Interviewer: The target is a DUF4391 domain-containing protein from Bifidobacterium: MTVAACGSMSMLTLGFAPNTAIAAEKSRFPKAAFVGKDPLSTKLRQRFVSDVESITLLGLLRPQNTGMAAGRLGEILVLGLRLNVPDVPKSVIERIAAQRKGGILFVCVRQTAQATADESQTEDATEGEEGTVREECALAIRRALPVKPGHLPEFRVHVGEWTDPADVHLALHGTTMDELWDSLGAQVILHDENGADLDMRLAVHDRIVRLEAEEVKLVRDHQRANTTSQRNEVYAQLHRVRTQIEKLRSVLRPTV

The starting minibinder is: GLTPEEIEVLMVIVSYFAAELREMGKGPKNKKAREDFIEELRKFLKKQGVEPEAAEAIVKAVT

Structure prediction before any mutation:
Amino acid sequence: MTVAACGSMSMLTLGFAPNTAIAAEKSRFPKAAFVGKDPLSTKLRQRFVSDVESITLLGLLRPQNTGMAAGRLGEILVLGLRLNVPDVPKSVIERIAAQRKGGILFVCVRQTAQATADESQTEDATEGEEGTVREECALAIRRALPVKPGHLPEFRVHVGEWTDPADVHLALHGTTMDELWDSLGAQVILHDENGADLDMRLAVHDRIVRLEAEEVKLVRDHQRANTTSQRNEVYAQLHRVRTQIEKLRSVLRPTV
Amino acid sequence: GLTPEEIEVLMVIVSYFAAELREMGKGPKNKKAREDFIEELRKFLKKQGVEPEAAEAIVKAVT
Repeated sequence: MTVAACGSMSMLTLGFAPNTAIAAEKSRFPKAAFVGKDPLSTKLRQRFVSDVESITLLGLLRPQNTGMAAGRLGEILVLGLRLNVPDVPKSVIERIAAQRKGGILFVCVRQTAQATADESQTEDATEGEEGTVREECALAIRRALPVKPGHLPEFRVHVGEWTDPADVHLALHGTTMDELWDSLGAQVILHDENGADLDMRLAVHDRIVRLEAEEVKLVRDHQRANTTSQRNEVYAQLHRVRTQIEKLRSVLRPTV
Repeated sequence: GLTPEEIEVLMVIVSYFAAELREMGKGPKNKKAREDFIEELRKFLKKQGVEPEAAEAIVKAVT
């Protein structure tokens, strides 16, 4: 049996057991299933048609094949998205995940041209002159935010970094499907198998990202400052931002 | 027929067709689009090896 794959990615390359994978010949998910002919969704339909080359069901994670107890979450789908564009289309992720209960781990694959002249000095490489195509993988999930009283549920799409497919591995960590989902989220977003307190840790992570953007701006402002007074004020702001970043990073560091 | 595992996978995919049909609605403006979409579901079921009678039962259940 050939297992379902998206490029070089499969349940097996991710590190999951063979009983989580499905057969390749049953794996293709028709793109038509996600889009109607409603004019209001014309832009989204175009993204499915042009930006996504294929959708593949790589496998299923369920109590029966993970050994984990059911929780509020009864299953996690693993979907491969082969992309024709450089960036993961978050609206496609949002649409696919919103249509069904359960978790979905997205395995996004793209090809990039990599025949660059970065190193060219050694002899050679003789024949590989046609542009080489490199495959890259990014994981993505859509995850609920904590529900605020009186509010409808809100969600956020998280997209991991593009990396070499050979380096993309996940662990099955947890005793329940809910714990597994949190662990997978932590692995995708924080590079940590431990999913404890994930919602709090993601909030801290988001604040760090915003402060890092502010730090970049302040470094530029410091370089551009025209007076000693401006330079001193920006330096003081930069110090406060850097101190806060370090405090927040200590909150995210694993203990024990 | 299909194995129990193959049926589970099939029903995952069918659930997406069902969700989209609910969003499309049944008004006259949507009649052609809805019929075309249902035909896509029939083609999918046939390609997966679902018997014609079972395929129509599934179509009826989600429409």

Designer: Every structure and effect on binding here comes from computation, not experiment.

Interviewer: Does E23R, in the binder's first helix, enhance binding?

Designer: Yes, predicted binding is enhanced, making this design the current lead. Glu23 pairs with target Arg95. Arginine instead forms a salt bridge with target Asp38 and a hydrogen bond with Ser41, which plausibly outweigh resting against the like-charged Arg95.

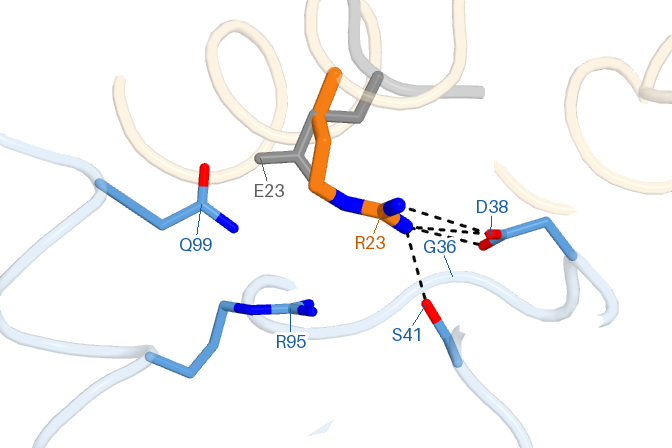
E23R near target Asp38, Ser41 and Arg95, with the old side chain gray, the new one orange and target residues blue. In every panel, a dashed line is a polar contact in that particular model; a bond that most other predictions lack is treated as absent in the text.

Interviewer: How would you sort F37V, in the second helix: stronger, weaker or unchanged?

Designer: Essentially unchanged in the prediction, so Phe37 stays. Its ring lies against target Ala33 and Gly36, while valine only grazes Ala32 and Gly36. New packing by binder Tyr16 and Phe17 may compensate.

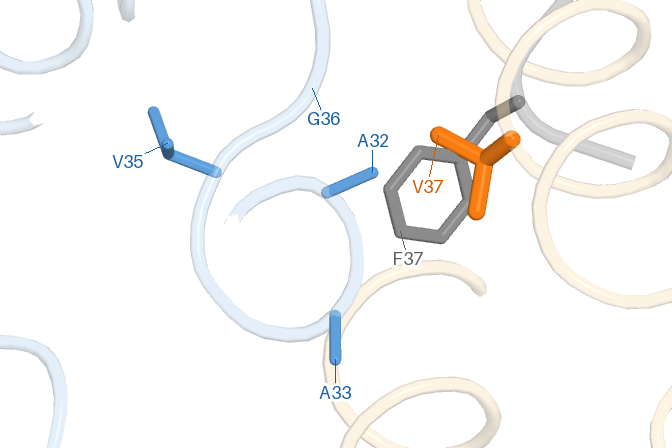
F37V beside target Ala32, Ala33 and Gly36.

Interviewer: Quick check on F44I, further along that helix: gain, loss or wash?

Designer: A large predicted loss. Phe44 rests on target Pro30, whereas isoleucine finds no lasting contact. Aromatic rings stack well against proline, and the shorter, branched side chain probably cannot reach it.

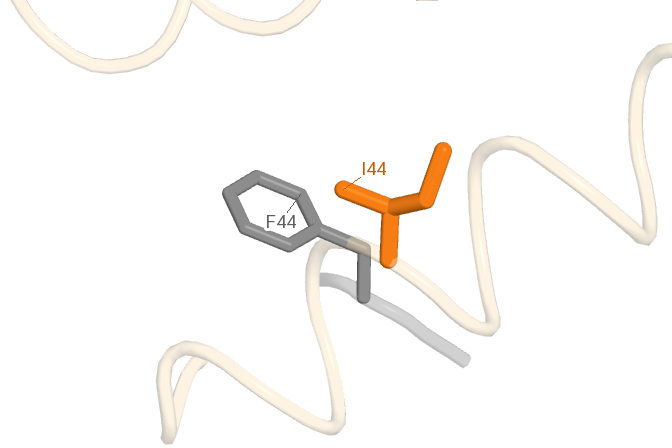
F44I, with the old binder laid onto the new pose and no target residue close enough to draw.

Interviewer: Does E6W, early in the first helix, bring stronger binding than the current lead?

Designer: No, modelled binding weakens. Both side chains touch target Lys26, but binder Leu2 and Gln48 lose their contacts with it. The bulky, neutral ring may suit that lysine's surroundings less well than an acid does.

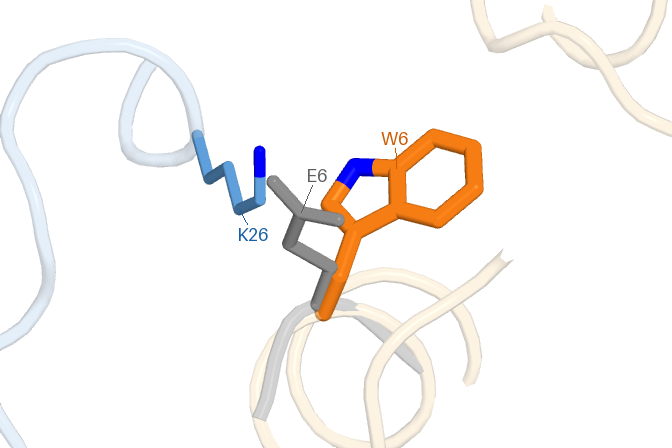
E6W beside target Lys26.

Interviewer: Describe how E20D, in the same helix, binds compared with the current lead.

Designer: Far more weakly, by prediction. Glu20 lies along target Phe34, Val35 and Gly36, pairs with Arg95, and hydrogen-bonds to Gln99 and the Gly36 backbone. Aspartate keeps those polar partners but packs only against Val35. Being one carbon shorter, it probably fits this loop less snugly.

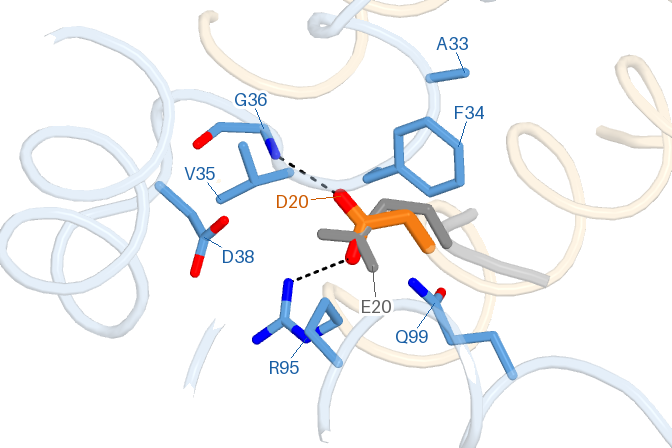
E20D among target Phe34, Val35, Gly36, Arg95 and Gln99.

Interviewer: Is binding enhanced by V12Q, midway along the first helix?

Designer: No, it is predicted to be greatly diminished. Val12 sits against target Phe29 and Leu77. The glutamine design cannot be placed reliably, so its contacts are unknown, but a polar amide seems ill suited to those hydrophobic neighbours.

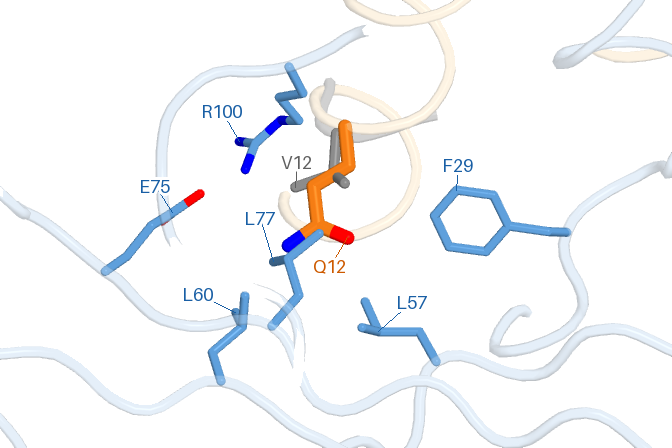
V12Q laid onto the earlier design's pose, near target Phe29, Leu77 and Arg100.

Interviewer: Which bin for V12A: stronger, weaker or unchanged?

Designer: A much weaker binder in the prediction, with no dependable placement. Alanine is nonpolar, but its single methyl group probably leaves a gap where valine meets target Phe29 and Leu77.

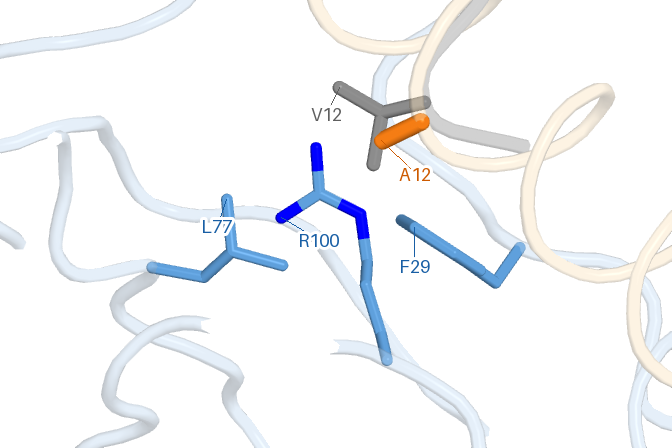
V12A laid onto the earlier design's pose, near target Phe29, Leu77 and Arg100.

Interviewer: And E20Q: gain, loss or wash?

Designer: A computed loss. Glutamine has glutamate's length without its charge. The salt bridge to target Arg95 and both hydrogen bonds disappear, and the amide only brushes Arg95 and the stretch around Phe34, apparently offering little in exchange.

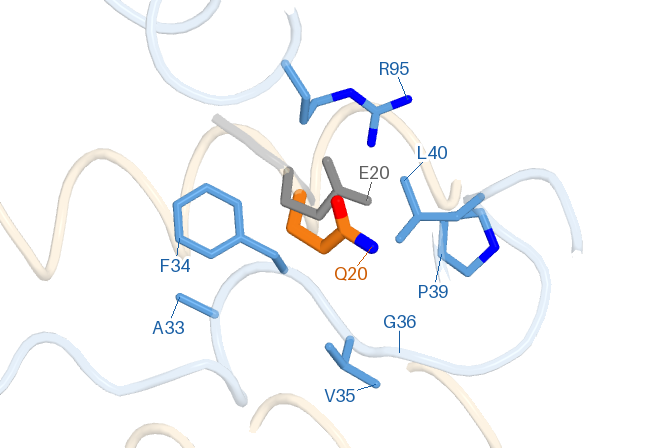
E20Q near target Ala33, Phe34, Gly36 and Arg95.

Interviewer: Does F17Y, in the first helix, strengthen binding?

Designer: No, predicted binding weakens sharply. Phe17 touches target Pro30 and Ala33, while tyrosine keeps only Ala33. Binder Arg23 also loses its salt bridge to target Asp38. The added hydroxyl may fit this nonpolar patch poorly and shift the helix.

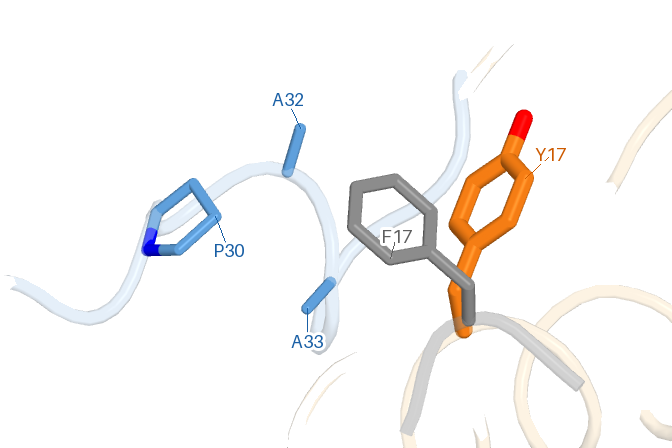
F17Y beside target Pro30, Ala32 and Ala33.

Interviewer: How does N30K, in the loop between the binder's helices, compare with the current lead?

Designer: It is expected to bind about equally, and the change is not kept. Asn30 only skims target Asp38 and Pro39, and lysine makes no persistent contact, so the nearby acid yields no salt bridge.

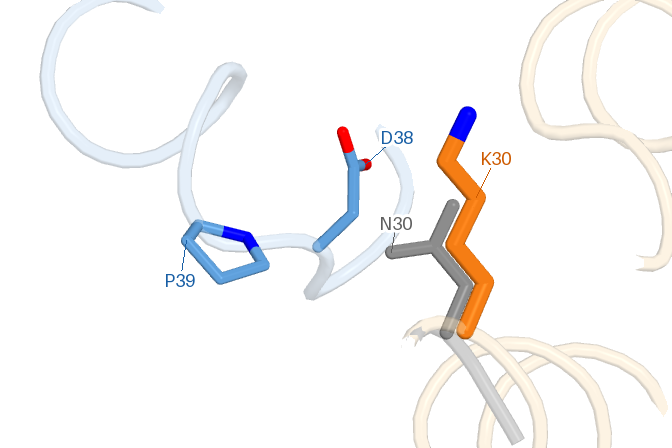
N30K near target Asp38 and Pro39.

Interviewer: Is binding enhanced by V12K?

Designer: No, computed binding falls steeply, and the binder's position is uncertain. Lysine would bring a charge to where valine meets target Phe29 and Leu77, close to the positive Arg100. Burying it there is probably costly.

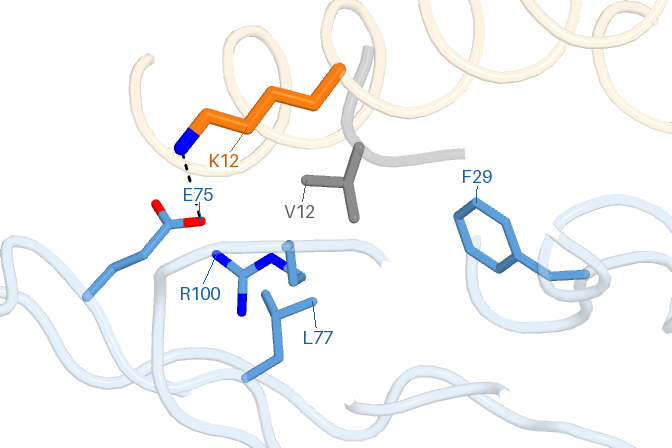
V12K with target Phe29, Glu75, Leu77 and Arg100.

Interviewer: Sort F44L for me: stronger, weaker or unchanged?

Designer: Weaker, as modelled. Like isoleucine, leucine fails to hold the ring's contact with target Pro30, and here binder Phe17 loses that proline too. Hydrophobicity alone seems insufficient at position 44.

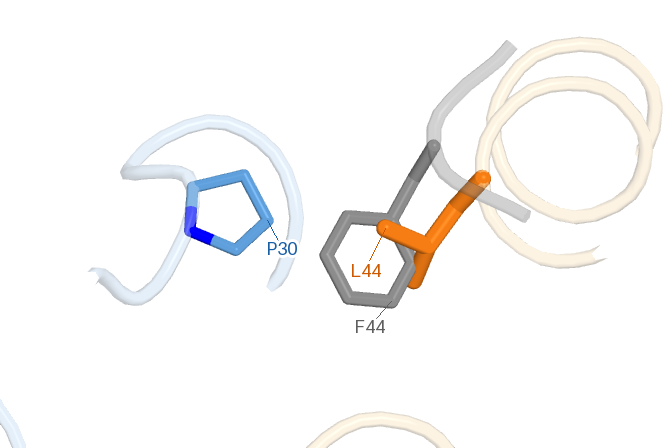
F44L near target Pro30.

Interviewer: Quick check on E20K: gain, loss or wash?

Designer: A large predicted loss. Lysine hydrogen-bonds to the backbone of target Phe34 and Val35 and touches Pro39, but gives up glutamate's links to Gly36, Arg95 and Gln99. Reversing the charge near Arg95 likely costs more than the new contacts return.

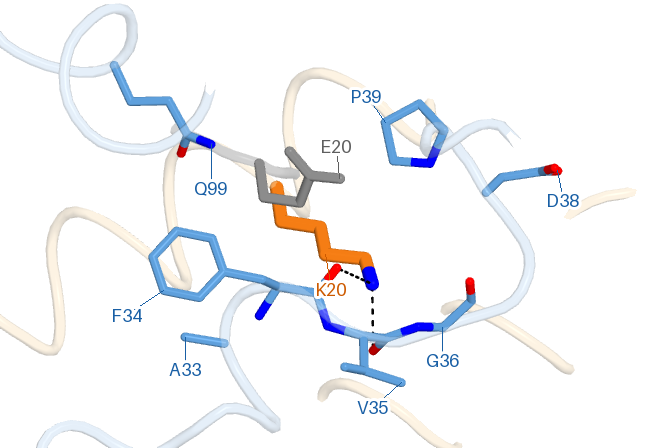
E20K among target Phe34, Val35, Gly36 and Pro39.

Interviewer: Does E20M bring about stronger binding?

Designer: No, predicted binding roughly matches the current lead, which keeps Glu20. Methionine forgoes the salt bridge and hydrogen bonds but nestles against target Phe34 and Gln99, while binder Tyr16 gains contact with target Leu77. Nonpolar packing can apparently replace the polar network, an exchange glutamine does not manage.

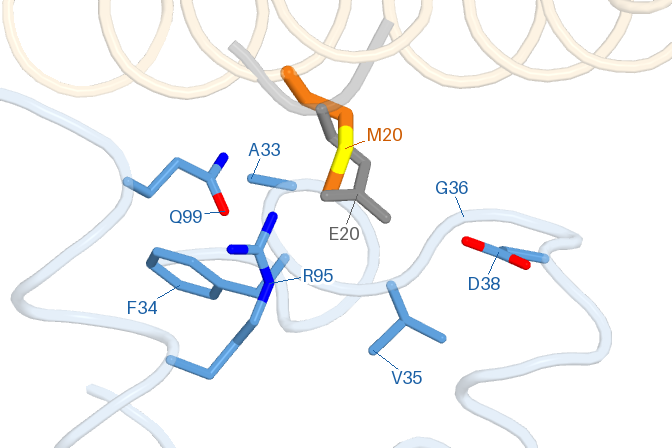
E20M near target Phe34, Arg95 and Gln99.

Interviewer: Describe how R23L binds compared with the current lead.

Designer: It is predicted to bind more weakly. Leucine loses arginine's bonds to target Asp38 and Ser41 and makes only glancing contact with Arg95 and Gln99. This polar patch seems to prefer a long side chain that donates hydrogen bonds.

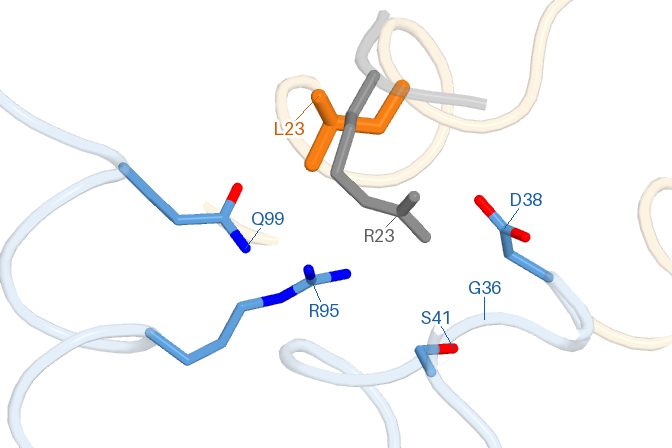
R23L near target Asp38, Ser41, Arg95 and Gln99.

Interviewer: Is binding enhanced by V12I?

Designer: Yes, modelled binding is enhanced, and this design, still carrying Arg23, becomes the current lead. Isoleucine keeps valine's contacts with target Phe29 and Leu77 and also reaches Arg100. Its extra carbon probably fills the space better while preserving the branched, nonpolar character.

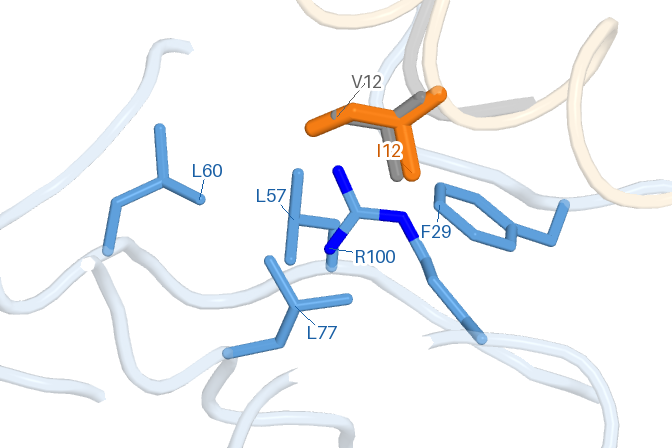
V12I among target Phe29, Leu77 and Arg100.

Interviewer: Where does F17V go: stronger, weaker or unchanged?

Designer: Much weaker than the current lead, by prediction, so Phe17 stays. No trustworthy arrangement of the complex emerges, but valine is presumably too small to span target Pro30 and Ala33 as the ring does.

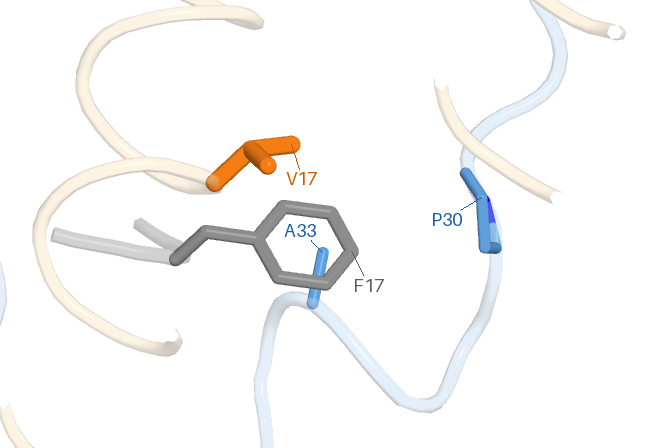
F17V with target Pro30 and Ala33.

Interviewer: Which design is best overall?

Designer: The one combining E23R and V12I. It is predicted to bind far better than the start, with a confidently modelled interface: GLTPEEIEVLMIIVSYFAAELRRMGKGPKNKKAREDFIEELRKFLKKQGVEPEAAEAIVKAVT

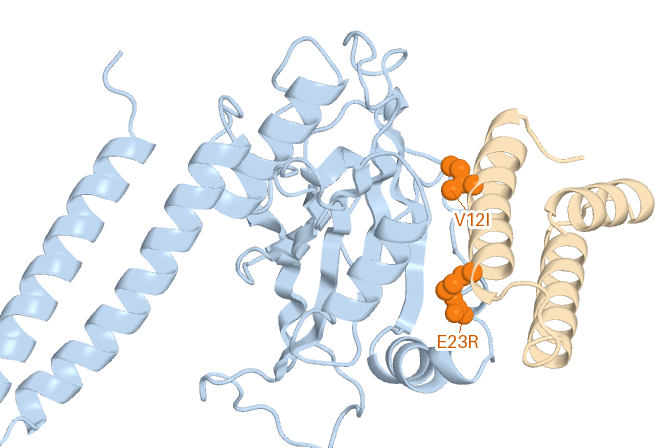
The whole final complex, with the target pale blue, the binder pale orange, and binder Ile12 and Arg23 as orange spheres.

Interviewer: What does this target want from a binder?

Designer: The predictions favor a closely fitted nonpolar centre. At binder position 12, facing target Phe29 and Leu77, they prefer isoleucine to valine and strongly disfavor the small, polar and charged replacements tried. Around target Pro30, they favor phenylalanine at binder positions 17 and 44, so avoid aliphatic substitutes there, or even an added hydroxyl at 17. Binder Tyr16 also packs broadly, against target Phe29, Phe34 and Ile96 among others, though no change tests it.

Beside that centre, they favor arginine at binder position 23, reaching target Asp38 and Ser41. Position 20 takes glutamate for polar bonds or methionine for packing, but fares worse with aspartate, glutamine or lysine. Near target Lys26, binder Glu6 is preferred to tryptophan. Binder positions 30 and 37 look more forgiving, each on the evidence of a single change.